The target is Nuclear transport factor 2 family protein, from Christiangramia; the sequence shown may be one domain of it.

Target sequence: MKKAILIIFSMFLFISCNKANKEDSTVRYTQDSDEISTLKTVIQNYEKGEWDQYRSHFSDTVKMYYNSREAMNIDAVVAMHQENNAALSSYEFPDAKDEFEMVVTDADETWVNFWGEWQGTIAENDSTVYIPVHITARFEDGKIVEEHLYFDNSGITQALTKLEETRTKAQDSLK

Starting binder, the first template: MDEFEEMVRRFARRIFEFWKRTRNPAFLEYFIYAFRQFLYNMVEDPERFERLWDLFNRLLEQLIAAE

Every structure and every statement about binding below comes from computation, not from experiment.

## Arg10Tyr

Adding Arg10Tyr to the binder should make binding weaker, according to the prediction, so the template stays as it is. Arg10 sits in the binder's first helix. In the template it hydrogen-bonds to target Tyr29, lies against Gln31 and forms salt bridges with Glu99 and Glu101. The model gives no dependable placement for Tyr10, so its new contacts cannot be read. A likely reason for the drop is charge: tyrosine is neutral and cannot form a salt bridge with the two glutamates.

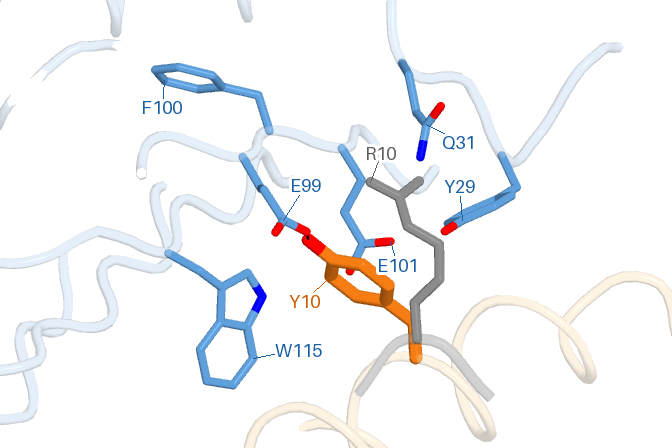
Close-up of Arg10Tyr, with the old side chain in gray, the new one in orange and target residues including Tyr29, Gln31, Glu99 and Glu101 in blue. Dashes in these pictures mark polar contacts in a single prediction; the text counts only contacts that most of the models share.

## Phe11Asn + Phe27Met

As for Phe11Asn + Phe27Met, the binder is predicted to end up binding worse, and the template is kept. Phe11, in helix 1, packs against target Asn113, Trp115 and His134; Asn11 instead hydrogen-bonds to Glu101 and Trp115. Phe27, in helix 2, contacts Pro132, Phe151 and Asp152, and Met27 keeps all but Phe151. Elsewhere, the binder's Phe18 loses Trp115, Arg21 its salt bridge with Glu117, and Thr22 its contact with Pro132. Replacing a large aromatic with small, polar asparagine probably costs apolar packing, but the two mutations are not separated here.

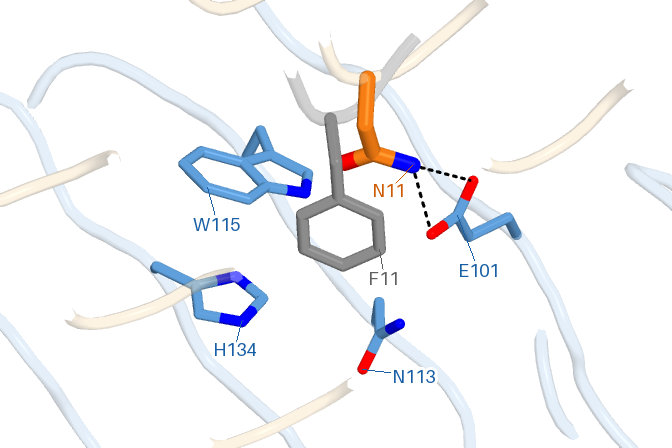
Close-up of Phe11Asn beside target residues Glu101, Asn113, Trp115 and His134.

## Glu6Asn + Phe11Tyr + Phe38Met

In our computational screen, Glu6Asn + Phe11Tyr + Phe38Met is predicted to weaken binding, so the same template goes forward. In that template, Glu6 (helix 1) rests on target Tyr29, Phe11 (helix 1) on Asn113, Trp115 and His134, and Phe38 (helix 2) on Val103, Trp111 and Asn113. None of the three new side chains is placed reliably, so the contacts neither explain the loss nor show which mutation is responsible.

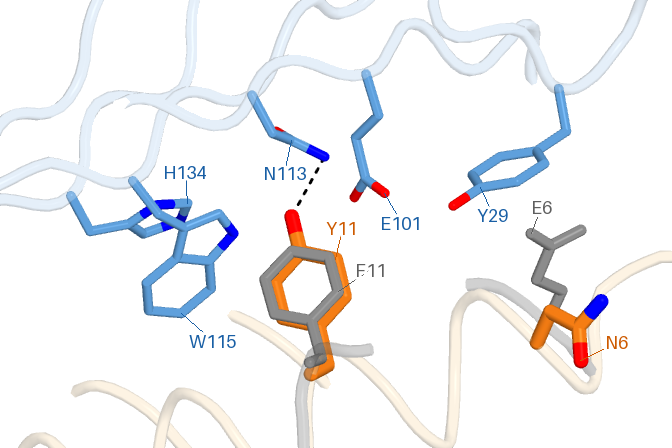
Close-up of Phe11Tyr and Glu6Asn near target residues Tyr29, Glu101, Asn113, Trp115 and His134.

## Tyr33Phe

Applied to this binder, Tyr33Phe is predicted to be neutral for binding the target, and the template is retained. Tyr33, in helix 2, only grazes target Arg69, and Phe33 makes no lasting contact with the target. The binder's Thr22 gains a contact with Asp152. Since Tyr33 contributes so little at the interface, removing its hydroxyl group probably has little to disturb.

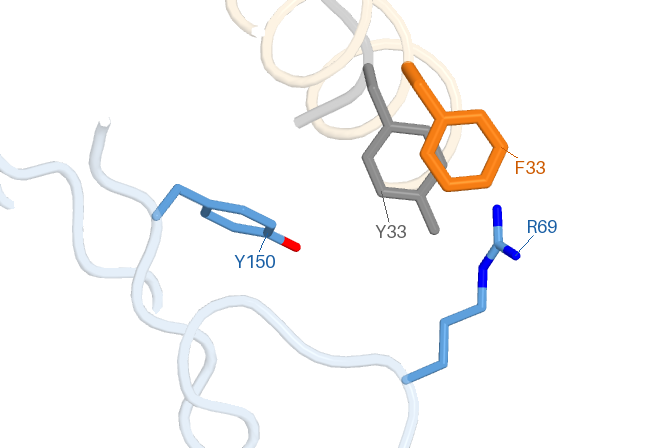
Close-up of Tyr33Phe, with target residues Arg69 and Tyr150 drawn.

## Phe27Ile + Phe38Leu

When you put Phe27Ile + Phe38Leu into the binder, predicted affinity for the target falls, and the template does not change. Both positions lie in helix 2. Phe27 packs on target Pro132, Phe151 and Asp152, while Phe38 packs on Val103, Trp111 and Asn113. The model does not settle where Ile27 and Leu38 go. Both replacements are still hydrophobic but lack an aromatic ring, which may be what is missed; the pair cannot be divided into separate effects.

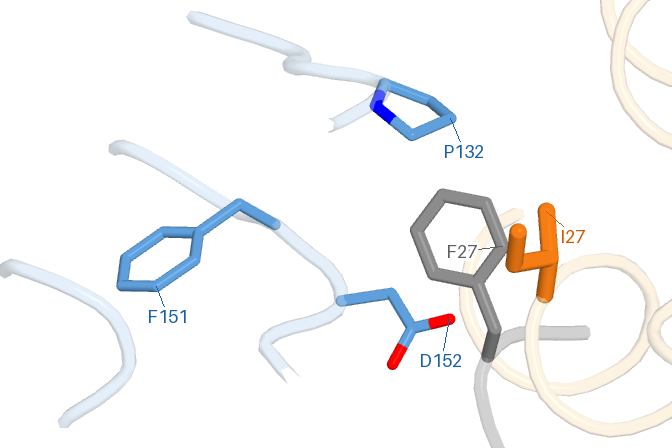
Close-up of Phe27Ile near target residues Pro132, Phe151 and Asp152.

## Met7Tyr

Adding Met7Tyr to the binder should make binding no different, by prediction, and the template remains in place. Met7, in helix 1, packs on target Tyr29. Tyr7 keeps that contact, adds Glu101 and Val103, and hydrogen-bonds to Asn113. At the same time, the binder's Glu6 loses Tyr29, Phe31 loses Trp115 and Phe38 loses Asn113. The local gains may simply be offset by these losses.

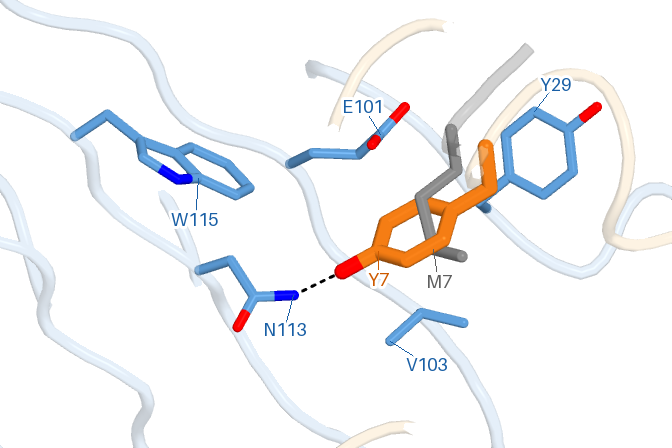
Close-up of Met7Tyr, with target residues including Tyr29, Glu101, Val103 and Asn113.

## Glu3Asp + Val43Thr + Glu44Arg

As for Glu3Asp + Val43Thr + Glu44Arg, the binder ends up with worse predicted binding, so the template carries on unchanged. All three residues are in loops. Glu3 packs on target Arg28 and forms a salt bridge with it; Asp3 keeps only the salt bridge. Position 43 touches Asp106 slightly both before and after. Glu44 packs on Asp106, close to its like charge, and hydrogen-bonds to it through the binder's backbone. Arg44 packs on Ala107 instead, and that hydrogen bond is gone. The binder's Met7 also loses Tyr29. Aspartate's shorter side chain may account for the reduced packing on Arg28, but the overall drop belongs to the combination.

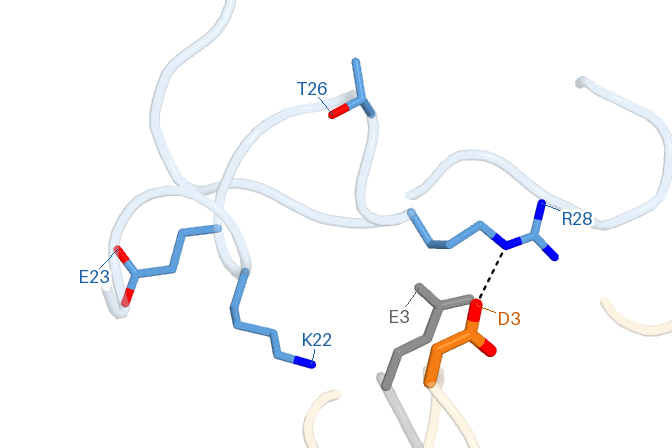
Close-up of Glu3Asp, with target residues including Arg28.

## Arg14Val

In our computational screen, Arg14Val is predicted to weaken binding, and the template holds its place. Arg14, in helix 1, packs on target Glu99 and Trp115 and forms a salt bridge with Glu99. Val14 keeps the contact with Trp115 but loses Glu99 altogether. The likely cost is the positive charge, which valine cannot supply.

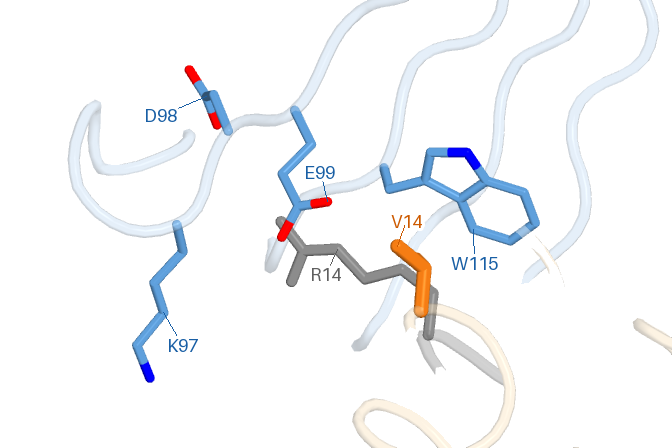
Close-up of Arg14Val beside target residues Lys97, Asp98, Glu99 and Trp115.

## Asn41Leu + Asp45Tyr

Applied to this binder, Asn41Leu + Asp45Tyr is predicted to be strongly detrimental to binding the target, and the template stays. Asn41, near the end of helix 2, lightly touches target Thr105 and Trp111; Asp45, in the following loop, lightly touches Asp106. Neither replacement has a trustworthy placement. Such slight starting contacts do not explain so large a loss, and the pair leaves its source open.

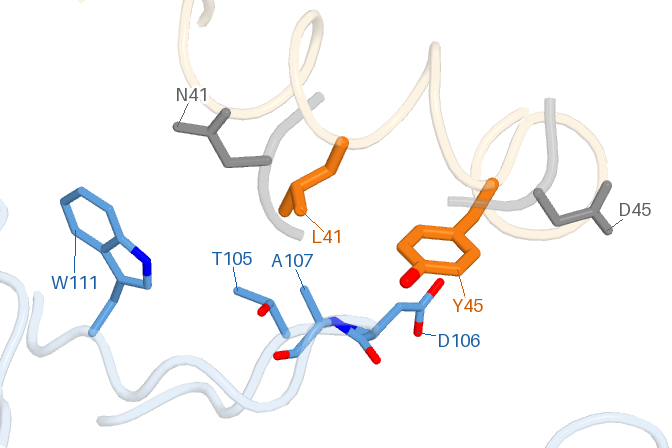
Close-up of Asp45Tyr and Asn41Leu, with the variant laid onto the earlier design's pose near target residues Thr105, Asp106, Ala107 and Trp111.

## Glu6Arg + Arg10Lys + Phe11Met

When you put Glu6Arg + Arg10Lys + Phe11Met into the binder, affinity for the target is expected to fall; the template is again kept. These helix 1 positions meet target Tyr29 (Glu6), Tyr29, Gln31, Glu99 and Glu101 (Arg10), and Asn113, Trp115 and His134 (Phe11). The new side chains are not placed with confidence. Lys10 preserves the positive charge, so charge alone does not account for the result, and no single mutation can be blamed.

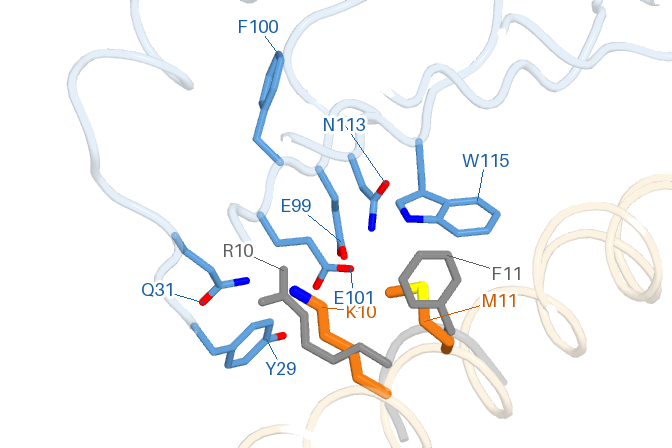
Close-up of Arg10Lys and Phe11Met, with target residues including Tyr29, Glu99, Glu101 and Trp115.

## Met42Tyr

Adding Met42Tyr to the binder should make binding no different, the prediction says, and the template is not replaced. Met42, at the end of helix 2, packs on target Val103 and Thr105 and shares a backbone-to-backbone hydrogen bond with Asp106. Tyr42 keeps Thr105 and the backbone bond, exchanges Val103 for Trp111, and hydrogen-bonds to Asn113. The binder's Phe38 gains Thr136 and Tyr150 but loses Asn113. Gains and losses may roughly cancel.

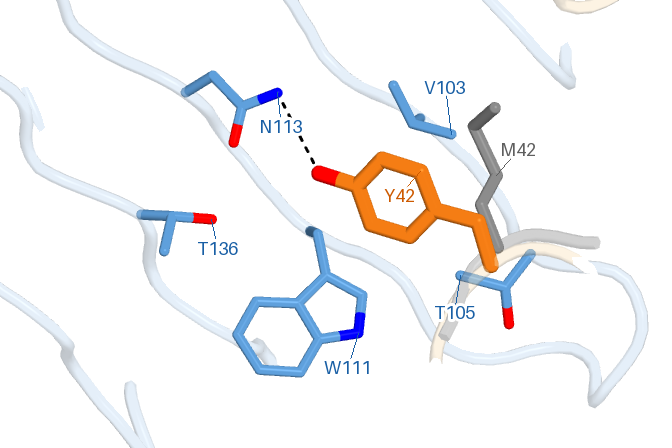
Close-up of Met42Tyr, with target residues including Val103, Thr105, Trp111 and Asn113.

## Met42Ala

As for Met42Ala, the binder ends up binding far better in the prediction, and this variant becomes the new template. Ala42 still packs on target Thr105 and retains the backbone hydrogen bond with Asp106, but gives up Val103. The binder's Thr22 gains Asp152, while Phe31 loses Trp115 and His134. On balance, contacts are lost, so they do not explain the large predicted gain.

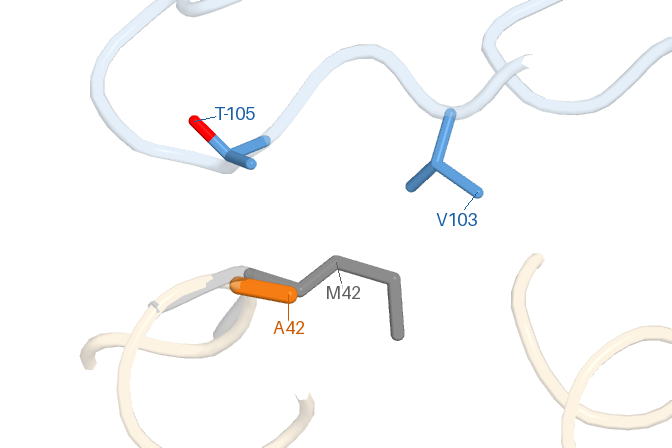
Close-up of Met42Ala beside target residues Val103 and Thr105.

## Glu17Arg + Asn41Met

In our computational screen, Glu17Arg + Asn41Met is predicted to strengthen binding, and the template now includes both mutations. Glu17, in helix 1, has no lasting target contact; Arg17 forms a salt bridge with Glu99. Asn41, in helix 2, hydrogen-bonds to Glu109 in this template, whereas Met41 packs on Thr105 and Trp111. The binder's Arg10 gains Tyr29 but loses its salt bridges with Glu99 and Glu101; Phe31 gains Trp115 and Pro132, and Phe11 loses Asn113. A new opposite-charge pair and added apolar packing are plausible contributors, though their shares are unknown.

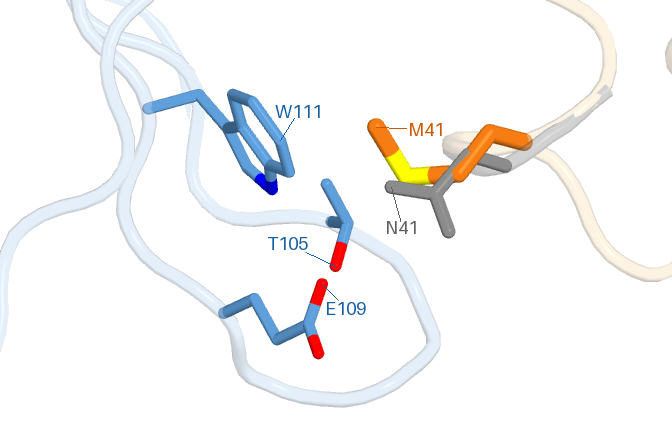
Close-up of Asn41Met beside target residues Thr105, Glu109 and Trp111.

## Pro25Lys

Applied to this binder, Pro25Lys is predicted to be neutral for binding the target, leaving the template as before. Pro25 lies at the start of helix 2, and neither it nor Lys25 makes a lasting target contact. The one change noted is that the binder's Tyr30 now packs on target Asn67. With nothing nearby to pair with, the added charge probably has little effect.

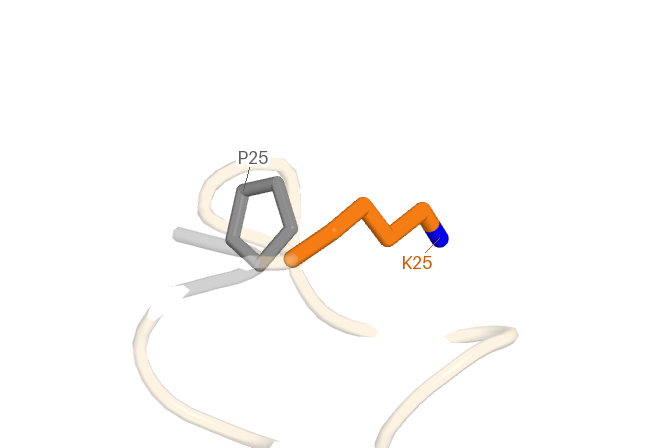
Close-up of Pro25Lys, where no target residue is near enough to be drawn.

## Phe11Arg + Tyr30Gln + Ala34Ser

When you put Phe11Arg + Tyr30Gln + Ala34Ser into the binder, predicted affinity for the target rises, and all three mutations enter the template. Arg11 keeps Phe11's packing on target Trp115 and adds a salt bridge with Glu101. In helix 2, Tyr30 gives up a hydrogen bond to Asn67 and packing on Tyr150, and Gln30 only skims Pro132, Phe151 and Asp152. Ser34 keeps Ala34's contact with Tyr150, then adds packing on His134 and a hydrogen bond to it. The binder's Phe18 gains Asp95, Glu99 and Trp115, while Arg14 loses Trp115 and Asn24 its hydrogen bond to Asp152. Arg11's charge suits Glu101, but the gain belongs to the set.

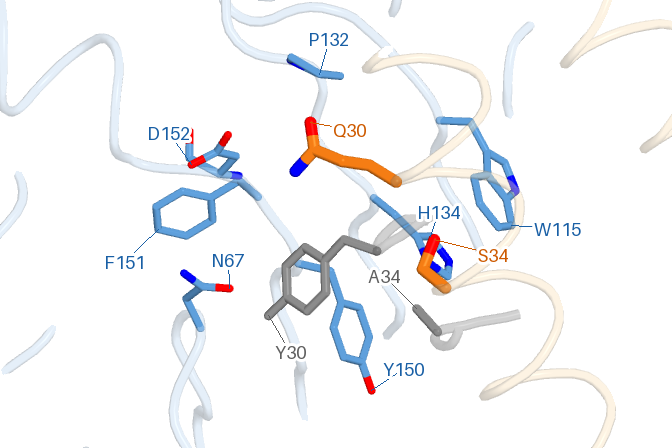
Close-up of Tyr30Gln and Ala34Ser, with target residues including Asn67, His134 and Tyr150.

## Arg10Leu + Arg11Tyr

Adding Arg10Leu + Arg11Tyr to the binder should make binding weaker, on the model's evidence, so the template keeps both arginines. There, Arg10 packs on target Tyr29 and Gln31 and forms a salt bridge with Glu101; Leu10 retains only Tyr29. Arg11 also pairs with Glu101 and packs on Trp115. Tyr11 packs on both and hydrogen-bonds to Glu101 and Asn113. The binder's Arg14 gains Glu101 and Trp115, but Glu6 loses Tyr29. Removing two positive charges near Glu101 is a likely cost, with the two mutations' shares unresolved.

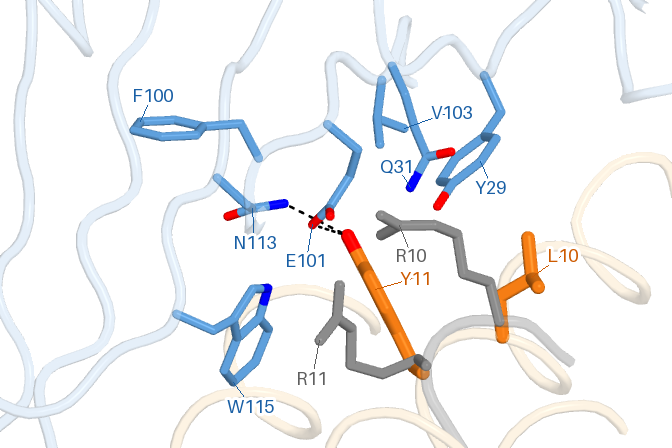
Close-up of Arg11Tyr and Arg10Leu, with target residues including Tyr29, Gln31, Glu101, Asn113 and Trp115.

## The final binder and what this target wants

The best predicted design is the template carrying Met42Ala, Glu17Arg, Asn41Met, Phe11Arg, Tyr30Gln and Ala34Ser. Its predicted binding is far better than the starting binder's.

Final binder sequence: MDEFEEMVRRRARRIFRFWKRTRNPAFLEQFIYSFRQFLYMAVEDPERFERLWDLFNRLLEQLIAAE

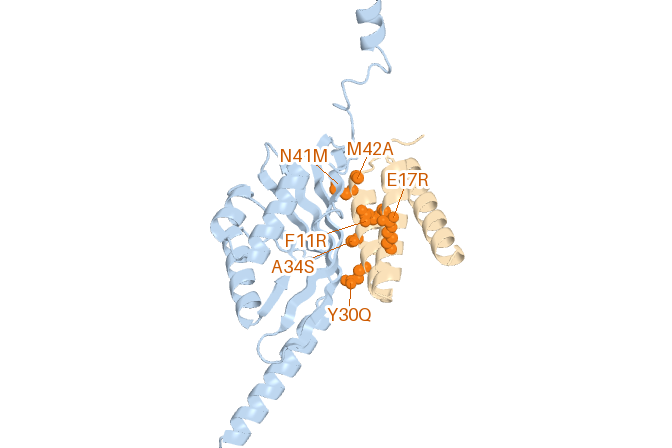
The whole final complex, with the target in pale blue, the binder in pale orange and the side chains that differ from the start as orange spheres.

The predictions favor arginine on helix 1, facing the target's acidic residues. In the final model, Arg10 and Arg11 pair with Glu101, Arg14 with Asp98 and Glu99, and Arg21 with Asp95. The evidence is clearest at positions 10 and 14, where Arg10Tyr and Arg14Val each weaken predicted binding alone. Lysine or leucine at position 10 appears only in weaker combinations. At position 11, arginine belongs to a favorable set, while asparagine, tyrosine and methionine occur only in unfavorable ones. Arg17 arrives in a favorable pair, but its salt bridge is absent from the final interface.

Helix 2 supplies mainly apolar contacts. Phe27, Phe31, Phe35 and Phe38 cover a surface that includes target Val103, Trp111, Trp115 and Pro132. The predictions favor keeping phenylalanine at 27 and 38, since each smaller, non-aromatic replacement belongs to a weaker combination, though none is tested alone. Position 42 favors alanine over methionine or tyrosine, for reasons the contacts leave unclear. Met41 and Ser34 look suitable within their sets, but Leu41 appears in a much weaker pair, so hydrophobicity alone is no guide at position 41.

At the edges, Glu3 suits target Arg28, and the backbone at Glu44 bonds to Asp106; changing both along with Val43 is unfavorable. Above all, the predictions advise against giving up the arginines at 10 and 14, and urge caution in trimming the helix 2 aromatics. Positions 25 and 33 look tolerant of the single changes tried.